The starting design is a 64-residue helical minibinder directed at a hemophore-related protein from an Actinomycetes bacterium. Every structure and every statement about binding here comes from computational prediction, not from measurement.

Target sequence, possibly one domain of the protein: MREQMITARRTRLYLAVTFAVTFFVASGPMAAQAAPAGTNSVKDWRAQVDALCTESNAAITQAYRAVTIGSDGEPLPAEFSTFMVTQLQPNFSQLVAAIKTTPAPKKIRPKVKMMVKKLNKTTLFISPTITKEEFLKSLTPAGQAAVGLGLTVCAQ

Starting design: SEKEELIKKFEELIELIEENKEKFPFYNADKIFLFSLKQAYLNGEISAEVFRKKLEEYEKKYRQ

A model of the two together, with the target as the first chain:
């Protein structure tokens, strides 16, 4: 009873801290407020887009914790497939849309369009049969584009 | 103890990953997987042998 509470508390505490931070940020007034007026500076654009990637990464991290690791140390294939299609793919679709609606300064718009295009290509590549290796290889061009734009969280 | 040893090894690996993250564009994906492995080990869902093997595989990757 106490041992189960302690183990559940450890797992629940980790989940609660991650979930509470994501929940409060995701449920904050950002969705209810108008987009920033005019053209962002490059620095402001980077901060806004890295914040979007932080939210995306937190949601993905939380969702992946529900995937069972088999006795061989690998995720169960059916659960990995379900995670990729029902959690990761919609998350990336939402991220693509959010980046598209984040105003970018004129000087970086061609590079931003290219990064968005590469990220969308990865999103469409996701399928029930995709392997972790195939997914990460498909994501590499978007990651390189993010580095070229000075993003840090998005390039991780 | 074996548990203490493996948790220390895990922590050292996370630090190694952070120190080398500029060379590895998807190091965060590896961290997410490793934290899931740690939790599975602590919950008794994978053996110490399996956990150690996985830690060594990732250590080899990040030590070049």
């Amino acid at each position: 009873m106490r041992e189960q509470m302690i183990t559940a508390r450890r797992t629940r505490l980790y989940l609660a801290v991650t979930f509470a931070v994501t929940f409060f940020v995701a449920s904050g007034p950002m969705a209810a407020q108008a987009a920033p007026a005019g053209t962002n500076s490059v620095k402001d654009w980077r901060a806004q887009v890295d914040a979007l990637c932080t939210e995306s990464n937190a949601a993905i991290t939380q969702a992946y914790r529900a995937v069972t690791i088999g006795s061989d140390g690998e995720p169960l294939p059916a659960e990995f497939s379900t995670f990729m299609v029902t959690q990761l793919q919609p998350n990336f679709s939402q991220l693509v849309a959010a980046i598209k609606t984040t105003p970018a300064p004129k000087k970086i718009r061609p590079k931003v369009k290219m990064m968005v295009k590469k990220l969308n290509k990865t999103t469409l590549f996701i399928s029930p049969t995709i392997t972790k290796e195939e997914f990460l290889k498909s994501l590499t061009p978007a990651g390189q584009a993010a580095v070229g734009l000075g993003l840090t969280v998005c390039a991780q | 103890s074996e548990k203490e040893e493996l948790i220390k090894k895990f922590e050292e690996l996370i630090e190694l990953i952070e120190e080398n993250k500029e060379k590895f564009p998807f190091y965060n994906a590896d961290k997410i997987f490793l934290f899931s492995l740690k939790q599975a080990y602590l919950n008794g869902e994978i053996s110490a042998e399996v956990f150690r093997k996985k830690l060594e595989e990732y250590e080899k990757k990040y030590r070049q």

The binder's second helix runs along the target, with Ile32, Phe33 and Ser36 gathered around target Tyr64. At one end, binder Phe26 rests on target Leu136, Leu139 and Thr140, while Tyr27 and Asn28 meet target Gln156. At the other, binder Leu37, Ala40, Ile46, Val50 and Lys54 line the target loop from Ile69 to Glu74.

Substitutions are always in the binder. Each design is made from, and compared with, the template, meaning the best design so far.

## Design 1

Loop residues Pro25 and Ile46 respectively graze target Gln156 and contact target Ser71, while Val50, in the third helix, meets target Asp72. What do Pro25Phe, Ile46Asn and Val50Gln do together?

Result: They are expected to reduce affinity greatly, and no reliable binding arrangement emerges. Freeing the proline's backbone or making nonpolar contacts polar could be responsible, but the effects cannot be separated.

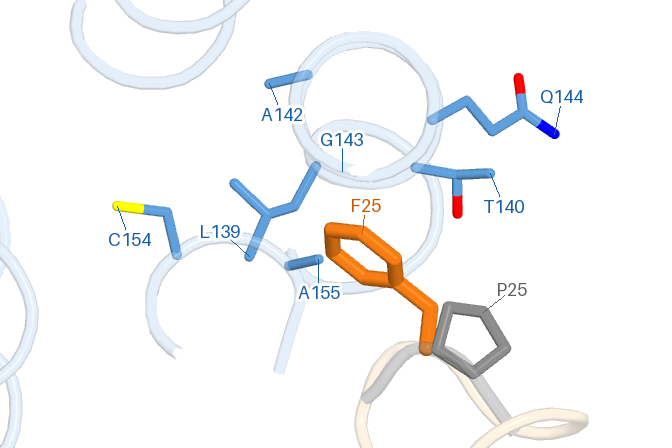
Pro25Phe, laid onto the earlier design's pose near target Leu139, Gly143 and Ala155, with the old side chain gray, the new one orange and target residues blue. Dashes in these pictures mark polar contacts in a single prediction; only those that persist from model to model count as bonds in the text.

## Design 2

Asn28, early in the second helix, lies against target Gln156. How does the larger, aromatic Asn28Tyr fare?

Result: Predicted affinity is essentially unchanged, so the template stays. The tyrosine keeps Gln156, reaches target Asn57 and hydrogen-bonds to target Thr61, and the binder shifts. The added contacts bring no evident benefit.

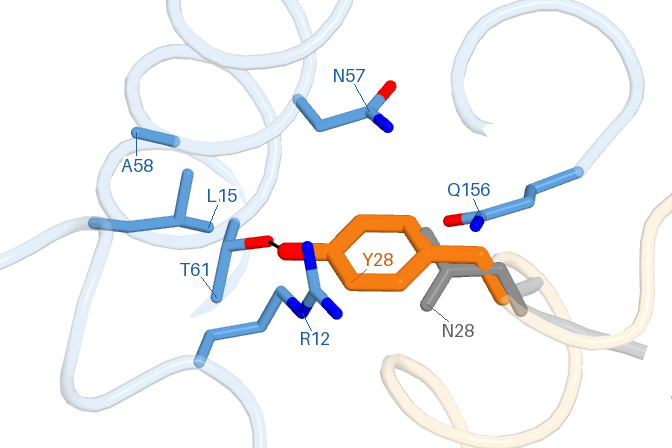
Asn28Tyr beside target Asn57, Thr61 and Gln156.

## Design 3

Lys54, in the third helix, touches target Gly73 and forms a salt bridge with target Glu74. What follows when Lys54Gln removes its charge?

Result: Affinity is expected to fall, and the binder's placement becomes uncertain. Glutamine can hydrogen-bond but cannot pair charges with glutamate, which suggests that the salt bridge helps anchor this end.

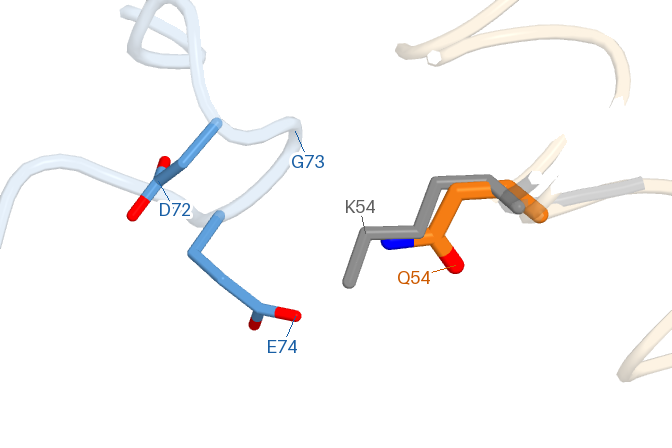
Lys54Gln with target Asp72, Gly73 and Glu74.

## Design 4

Tyr27, at the start of the second helix, rests against target Gln156 and hydrogen-bonds to it. What is the effect of Tyr27Thr?

Result: The substitution is expected to enhance affinity, and it enters the template. Threonine only brushes Gln156, so the contacts do not explain the gain. A small polar residue may suit the start of this helix better than a bulky ring.

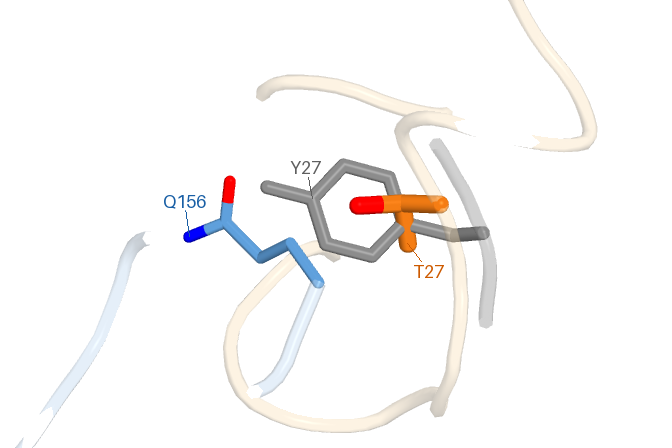
Tyr27Thr next to target Gln156.

## Design 5

Asn28 still contacts target Gln156, but its neighbor is now Thr27. What does Asn28Tyr do in this setting?

Result: Again, no real change in affinity is expected, and Asn28 remains. The tyrosine once more touches target Asn57 and Gln156 and hydrogen-bonds to Thr61. Perhaps that bond merely replaces bonds to water.

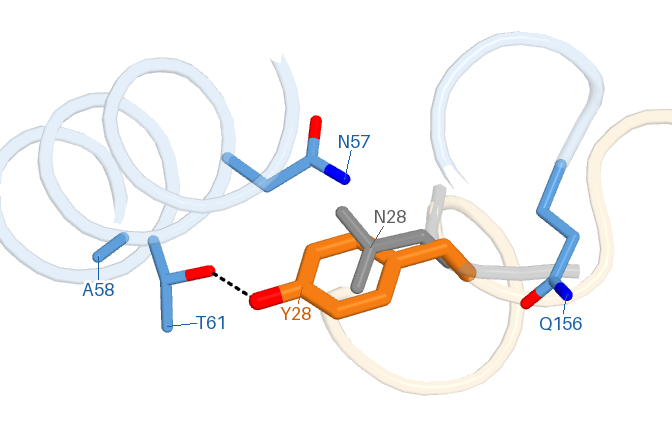
Asn28Tyr among target Asn57, Ala58, Thr61 and Gln156.

## Design 6

Ile32, in the second helix, nestles against target Thr61 and Tyr64. How does the interface respond to Ile32Tyr?

Result: A large reduction in affinity is expected, with no dependable model of the complex. Where helix meets helix, there is probably room for a compact hydrophobic side chain but not for a long, rigid ring.

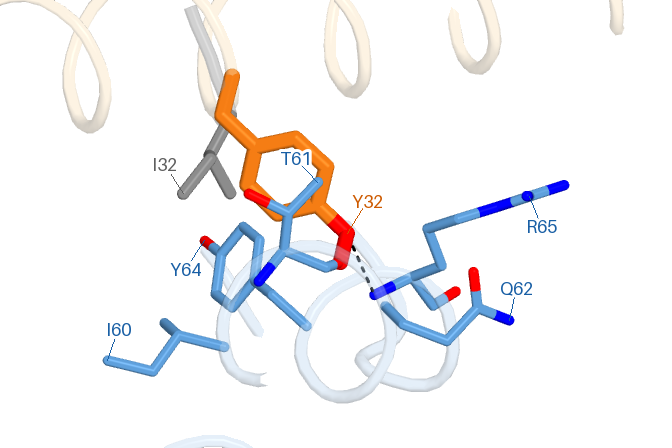
Ile32Tyr facing target Ile60, Thr61, Tyr64 and Arg65.

## Design 7

Phe26, in the loop before the second helix, covers target Leu136, Leu139 and Thr140. What comes of adding a hydroxyl through Phe26Tyr?

Result: Expected affinity stays level, and the template is kept. Tyrosine retains both leucine contacts and hydrogen-bonds to target Thr140 and the backbone of Leu136 and Lys137. The cost of stripping water from the hydroxyl may cancel what these bonds provide.

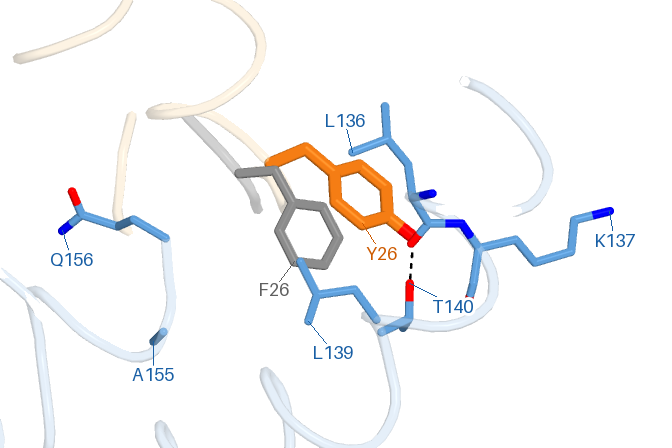
Phe26Tyr with target Leu136, Lys137, Leu139 and Thr140.

## Design 8

Leu37, in the second helix, sits against target Gly73. What happens with the more polar Leu37His?

Result: This design is expected to reduce affinity sharply. Histidine touches target Ile69 and Gly73 and hydrogen-bonds to the Gly73 backbone, but binder Lys54 loses its contact with that glycine. The ring likely disturbs a close fit that leucine allows.

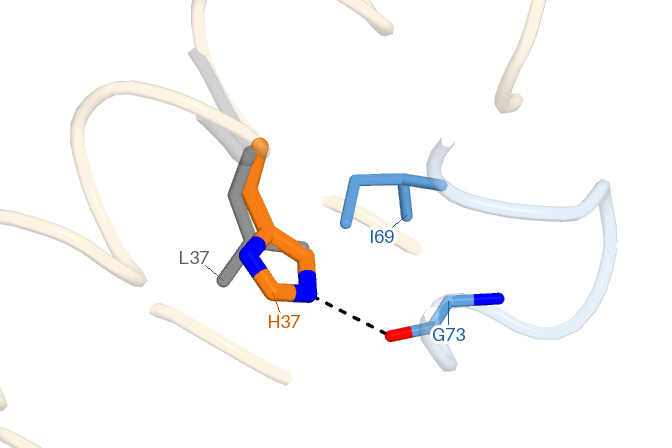
Leu37His beside target Ile69 and Gly73.

## Design 9

Ala29, in the second helix, makes only glancing contact with target Leu136. Does Ala29Ser make a difference?

Result: Affinity is expected to hold steady, so alanine stays. Serine lightly touches target Lys132 and Leu136. The binder shifts, and its Phe33 trades target Tyr64 and Lys132 for Ile69, apparently an even exchange.

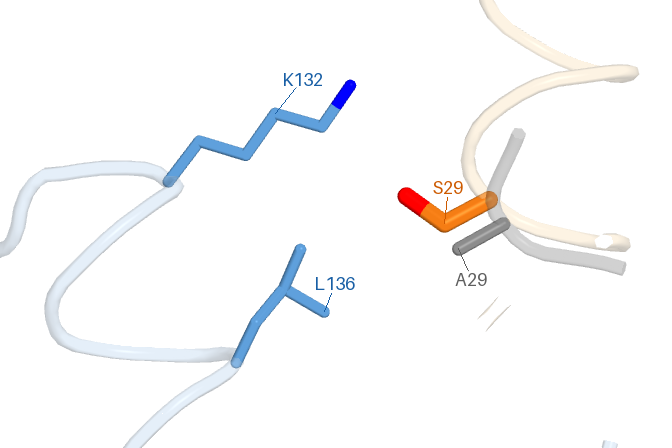
Ala29Ser near target Lys132 and Leu136.

## Design 10

Ile46, in the loop between the second and third helices, contacts target Ser71. How does Ile46Met, another hydrophobic residue, compare?

Result: Predicted affinity drops steeply, and the binder has no convincing placement. Hydrophobicity alone seems insufficient. Isoleucine's branched shape may brace this loop in a way that flexible methionine cannot, which would also fit the outcome of Design 1, with its asparagine here.

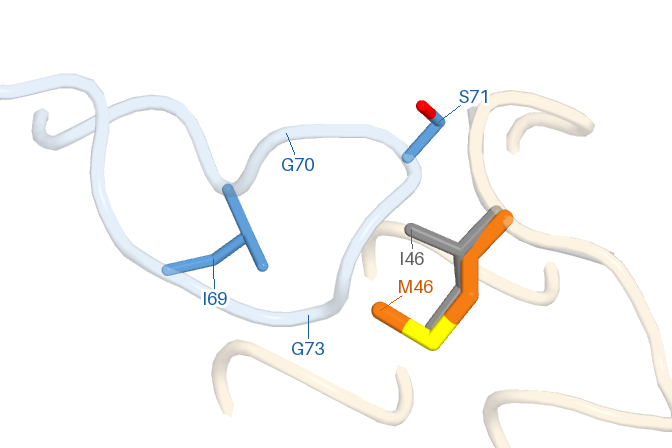
Ile46Met with target Ile69, Gly70, Ser71 and Gly73.

## Design 11

Phe26 lays its ring across target Leu136, Leu139 and Thr140. What does the smaller, branched Phe26Ile do?

Result: Enhanced affinity is expected, and Ile26 joins Thr27 in the template. Isoleucine keeps the Leu139 contact, and its backbone hydrogen-bonds to the backbone of target Ala155. A compact side chain plausibly lets the loop approach more closely than either phenylalanine or tyrosine does.

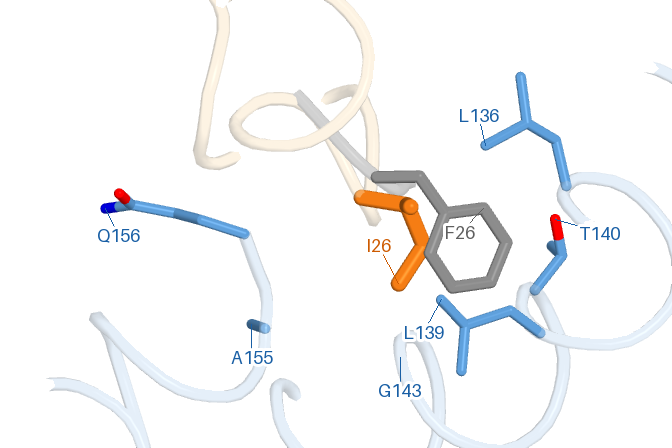
Phe26Ile, with the old binder laid onto the new pose, near target Leu136, Leu139, Thr140 and Ala155.

## Design 12

Along the second helix, Ser36 touches target Tyr64 and Ile69, Leu37 touches target Gly73, and Asn43 has no lasting target contact. What is the combined effect of Ser36Phe, Leu37Phe and Asn43Ala?

Result: The set is expected to reduce affinity greatly and yields no trustworthy complex. Adjacent rings may crowd the interface, in keeping with histidine's effect at position 37, but this design cannot single out one substitution.

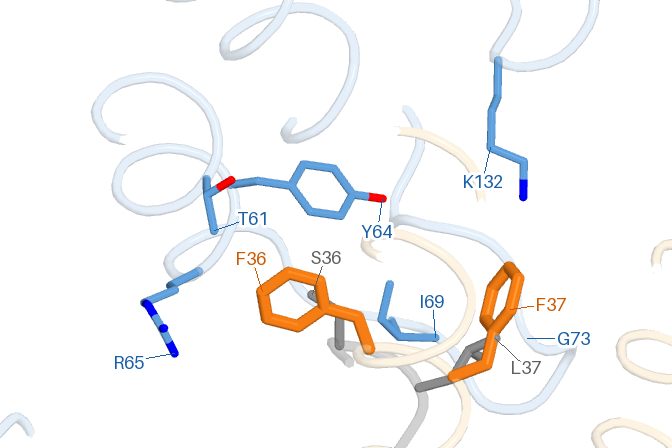
Ser36Phe and Leu37Phe near target Tyr64, Arg65, Ile69 and Gly73.

## Design 13

Phe35 is in the second helix but has no consistent contact with the target. What does introducing a negative charge with Phe35Glu do?

Result: Little or no change in affinity is expected, and the template stands. Glutamate also stays clear of steady contact, so this position probably lies outside the working interface.

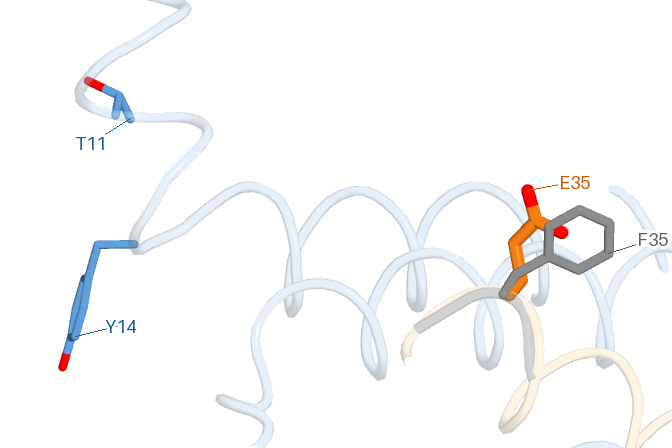
Phe35Glu with target Thr11 and Tyr14.

## Design 14

In the template, loop residue Phe24 makes no steady target contact, Pro25 leans on target Gly143, and Asn28 meets target Gln156. How do Phe24Pro, Pro25Gly and Asn28Thr fare together?

Result: They are expected to enhance affinity greatly, and all three pass into the template. The binder shifts, setting Pro24 against target Gly143 and Gln144, and Thr28 against target Asn57. The backbone hydrogen bond to target Ala155 moves from Ile26 to Gly25, and Ile26 gains target Leu136. A rigid proline followed by a flexible glycine may mold the loop to this surface, although the credit belongs to the group.

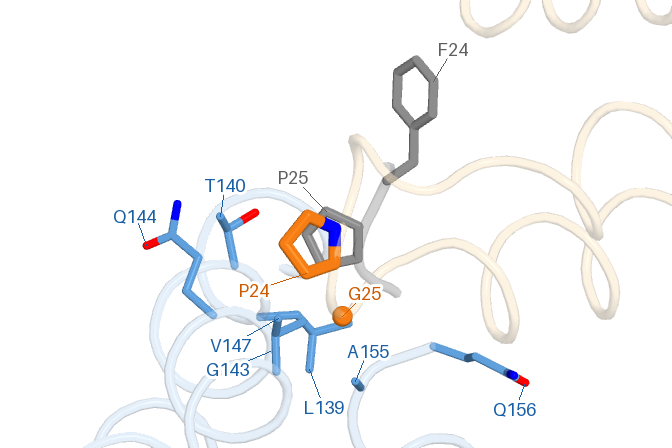
Pro25Gly and Phe24Pro beside target Gly143, Gln144, Val147 and Ala155.

## Design 15

Ser36 occupies a spot between target Tyr64 and Ile69. What does Ser36Phe do on its own?

Result: Here affinity is expected to decline. The ring contacts target Thr61, Tyr64 and Arg65. Elsewhere, binder Thr28 gains a hydrogen bond to the Gln156 backbone, Phe33 reaches Ile69 and Lys54 presses against Glu74. However, Ile26 loses target Leu139, and Phe33 loses target Tyr64 and Lys132. Bulk here seems to pry neighbors from their partners, which may also contribute in Design 12.

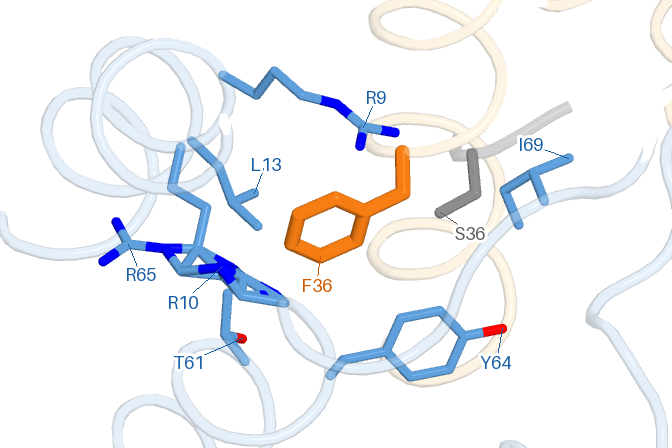
Ser36Phe among target Thr61, Tyr64, Arg65 and Ile69.

## Design 16

Val50, in the third helix, rests on target Asp72. What does the extra carbon of Val50Ile change?

Result: The two are expected to bind about equally, so valine is retained. Isoleucine makes the same Asp72 contact, suggesting that either branched, nonpolar side chain serves.

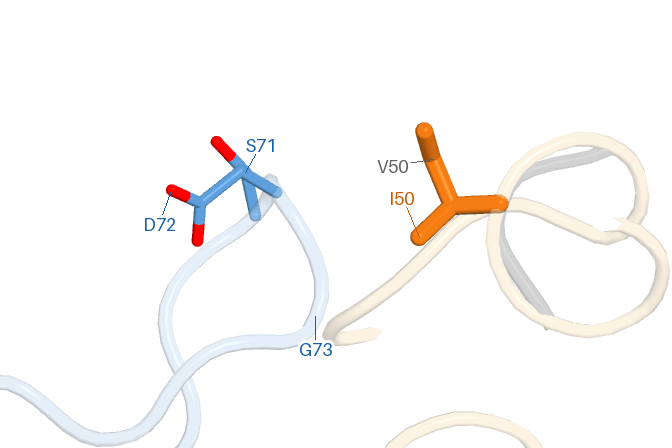
Val50Ile next to target Ser71, Asp72 and Gly73.

## Design 17

Gly25 hydrogen-bonds through its backbone to the backbone of target Ala155. What happens when Gly25Arg gives it a long, charged side chain?

Result: A severe reduction in affinity is expected. Arginine only skims target Ala155 and Gln156, the backbone bond disappears, and binder Phe33 loses target Leu136. Glycine probably permits a close approach or a backbone shape that larger residues cannot match.

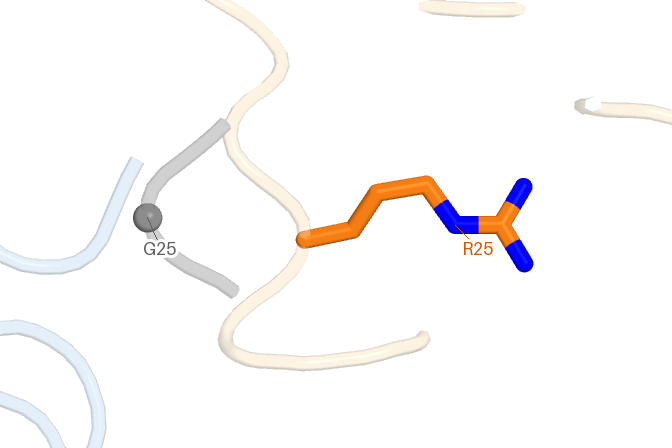
Gly25Arg, with the old binder laid onto the new pose and no target residue close enough to be drawn.

## Design 18

Lys61, near the end of the third helix, just reaches target Leu136. What is the effect of shortening it through Lys61Ser?

Result: The substitution is expected to leave affinity much as it is, and it is not adopted. Serine has no lasting target contact, so the lysine's slight touch likely contributes little.

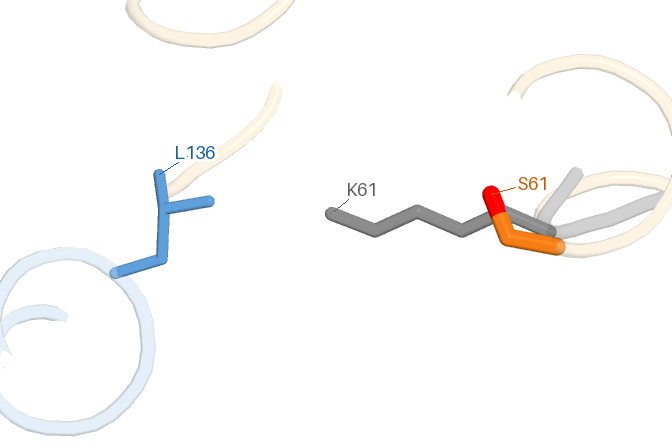
Lys61Ser near target Leu136.

## Design 19

Gly25 bonds to the backbone of target Ala155, Ile26 contacts target Leu136 and Leu139, and Thr28 meets target Asn57. What do Gly25Pro, Ile26Tyr and Thr28Gly do together?

Result: The combination is expected to reduce affinity greatly. The binder shifts, and Pro24 leaves target Gly143 and Gln144. Pro25 touches target Thr140, and Gly28 merely grazes target Gln156. Tyr26 rests on target Leu136 and hydrogen-bonds to its backbone and to Thr140. The Ala155 bond is gone, and proline has no backbone amide hydrogen to donate. The loop's fit seems disrupted, though no one substitution can be blamed.

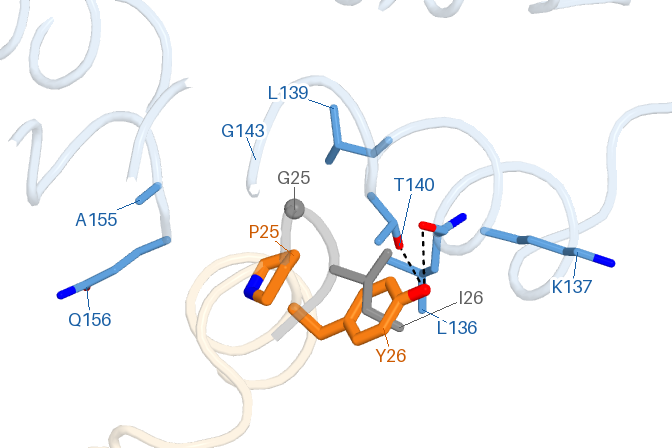
Ile26Tyr and Gly25Pro with target Leu136, Leu139, Thr140 and Ala155.

## The final design

Design 14 is the best overall, carrying Phe24Pro, Pro25Gly, Phe26Ile, Tyr27Thr and Asn28Thr. Its interface is modelled with confidence, and it is expected to bind far more strongly than the starting design.

Final sequence: SEKEELIKKFEELIELIEENKEKPGITTADKIFLFSLKQAYLNGEISAEVFRKKLEEYEKKYRQ

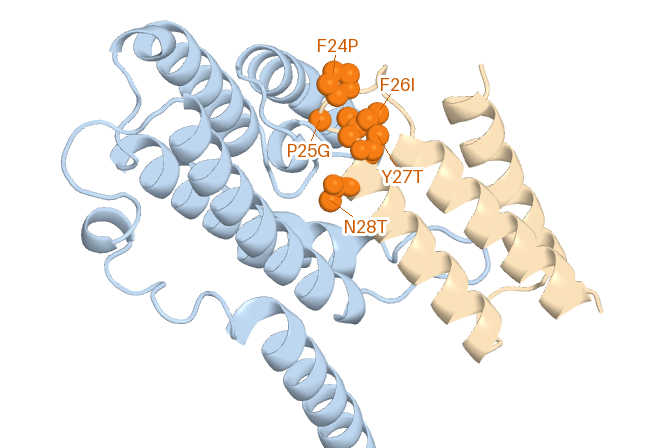
The whole final complex, with the target pale blue, the binder pale orange and the side chains that differ from the start as orange spheres.

## What this target wants

The predictions favor a compact, close-fitting loop at one end of the interface. Binder Pro24 lies on target Gly143 and Gln144, Gly25 bonds to the Ala155 backbone, and branched, hydrophobic Ile26 covers Leu136 and Leu139. Threonine is preferred to tyrosine at position 27. Thr28 meets target Asn57, although its own contribution, like that of Pro24, is never isolated.

In the middle, they favor keeping aliphatic Ile32 against target Thr61 and Tyr64, and a small residue such as Ser36 against Tyr64 and Ile69. Binder Phe33, which spans target Tyr64, Lys132 and Leu136, and Ala40, on target Ile69, also belong to the interface but are never varied.

At the far loop, the favored residues are Leu37 on target Gly73, Ile46 on Ser71, valine or isoleucine at position 50 on Asp72, and positively charged Lys54 paired with Glu74. Binder positions 29, 35 and 61 tolerate the substitutions tried.

The predictions argue against rings at binder positions 32, 36 and 37, a large side chain at 25, methionine at 46 and loss of the charge at 54. Added side-chain hydrogen bonds bring no expected gain at positions 26, 28 or 37, so a snug shape appears to matter more to this target than extra polar contacts.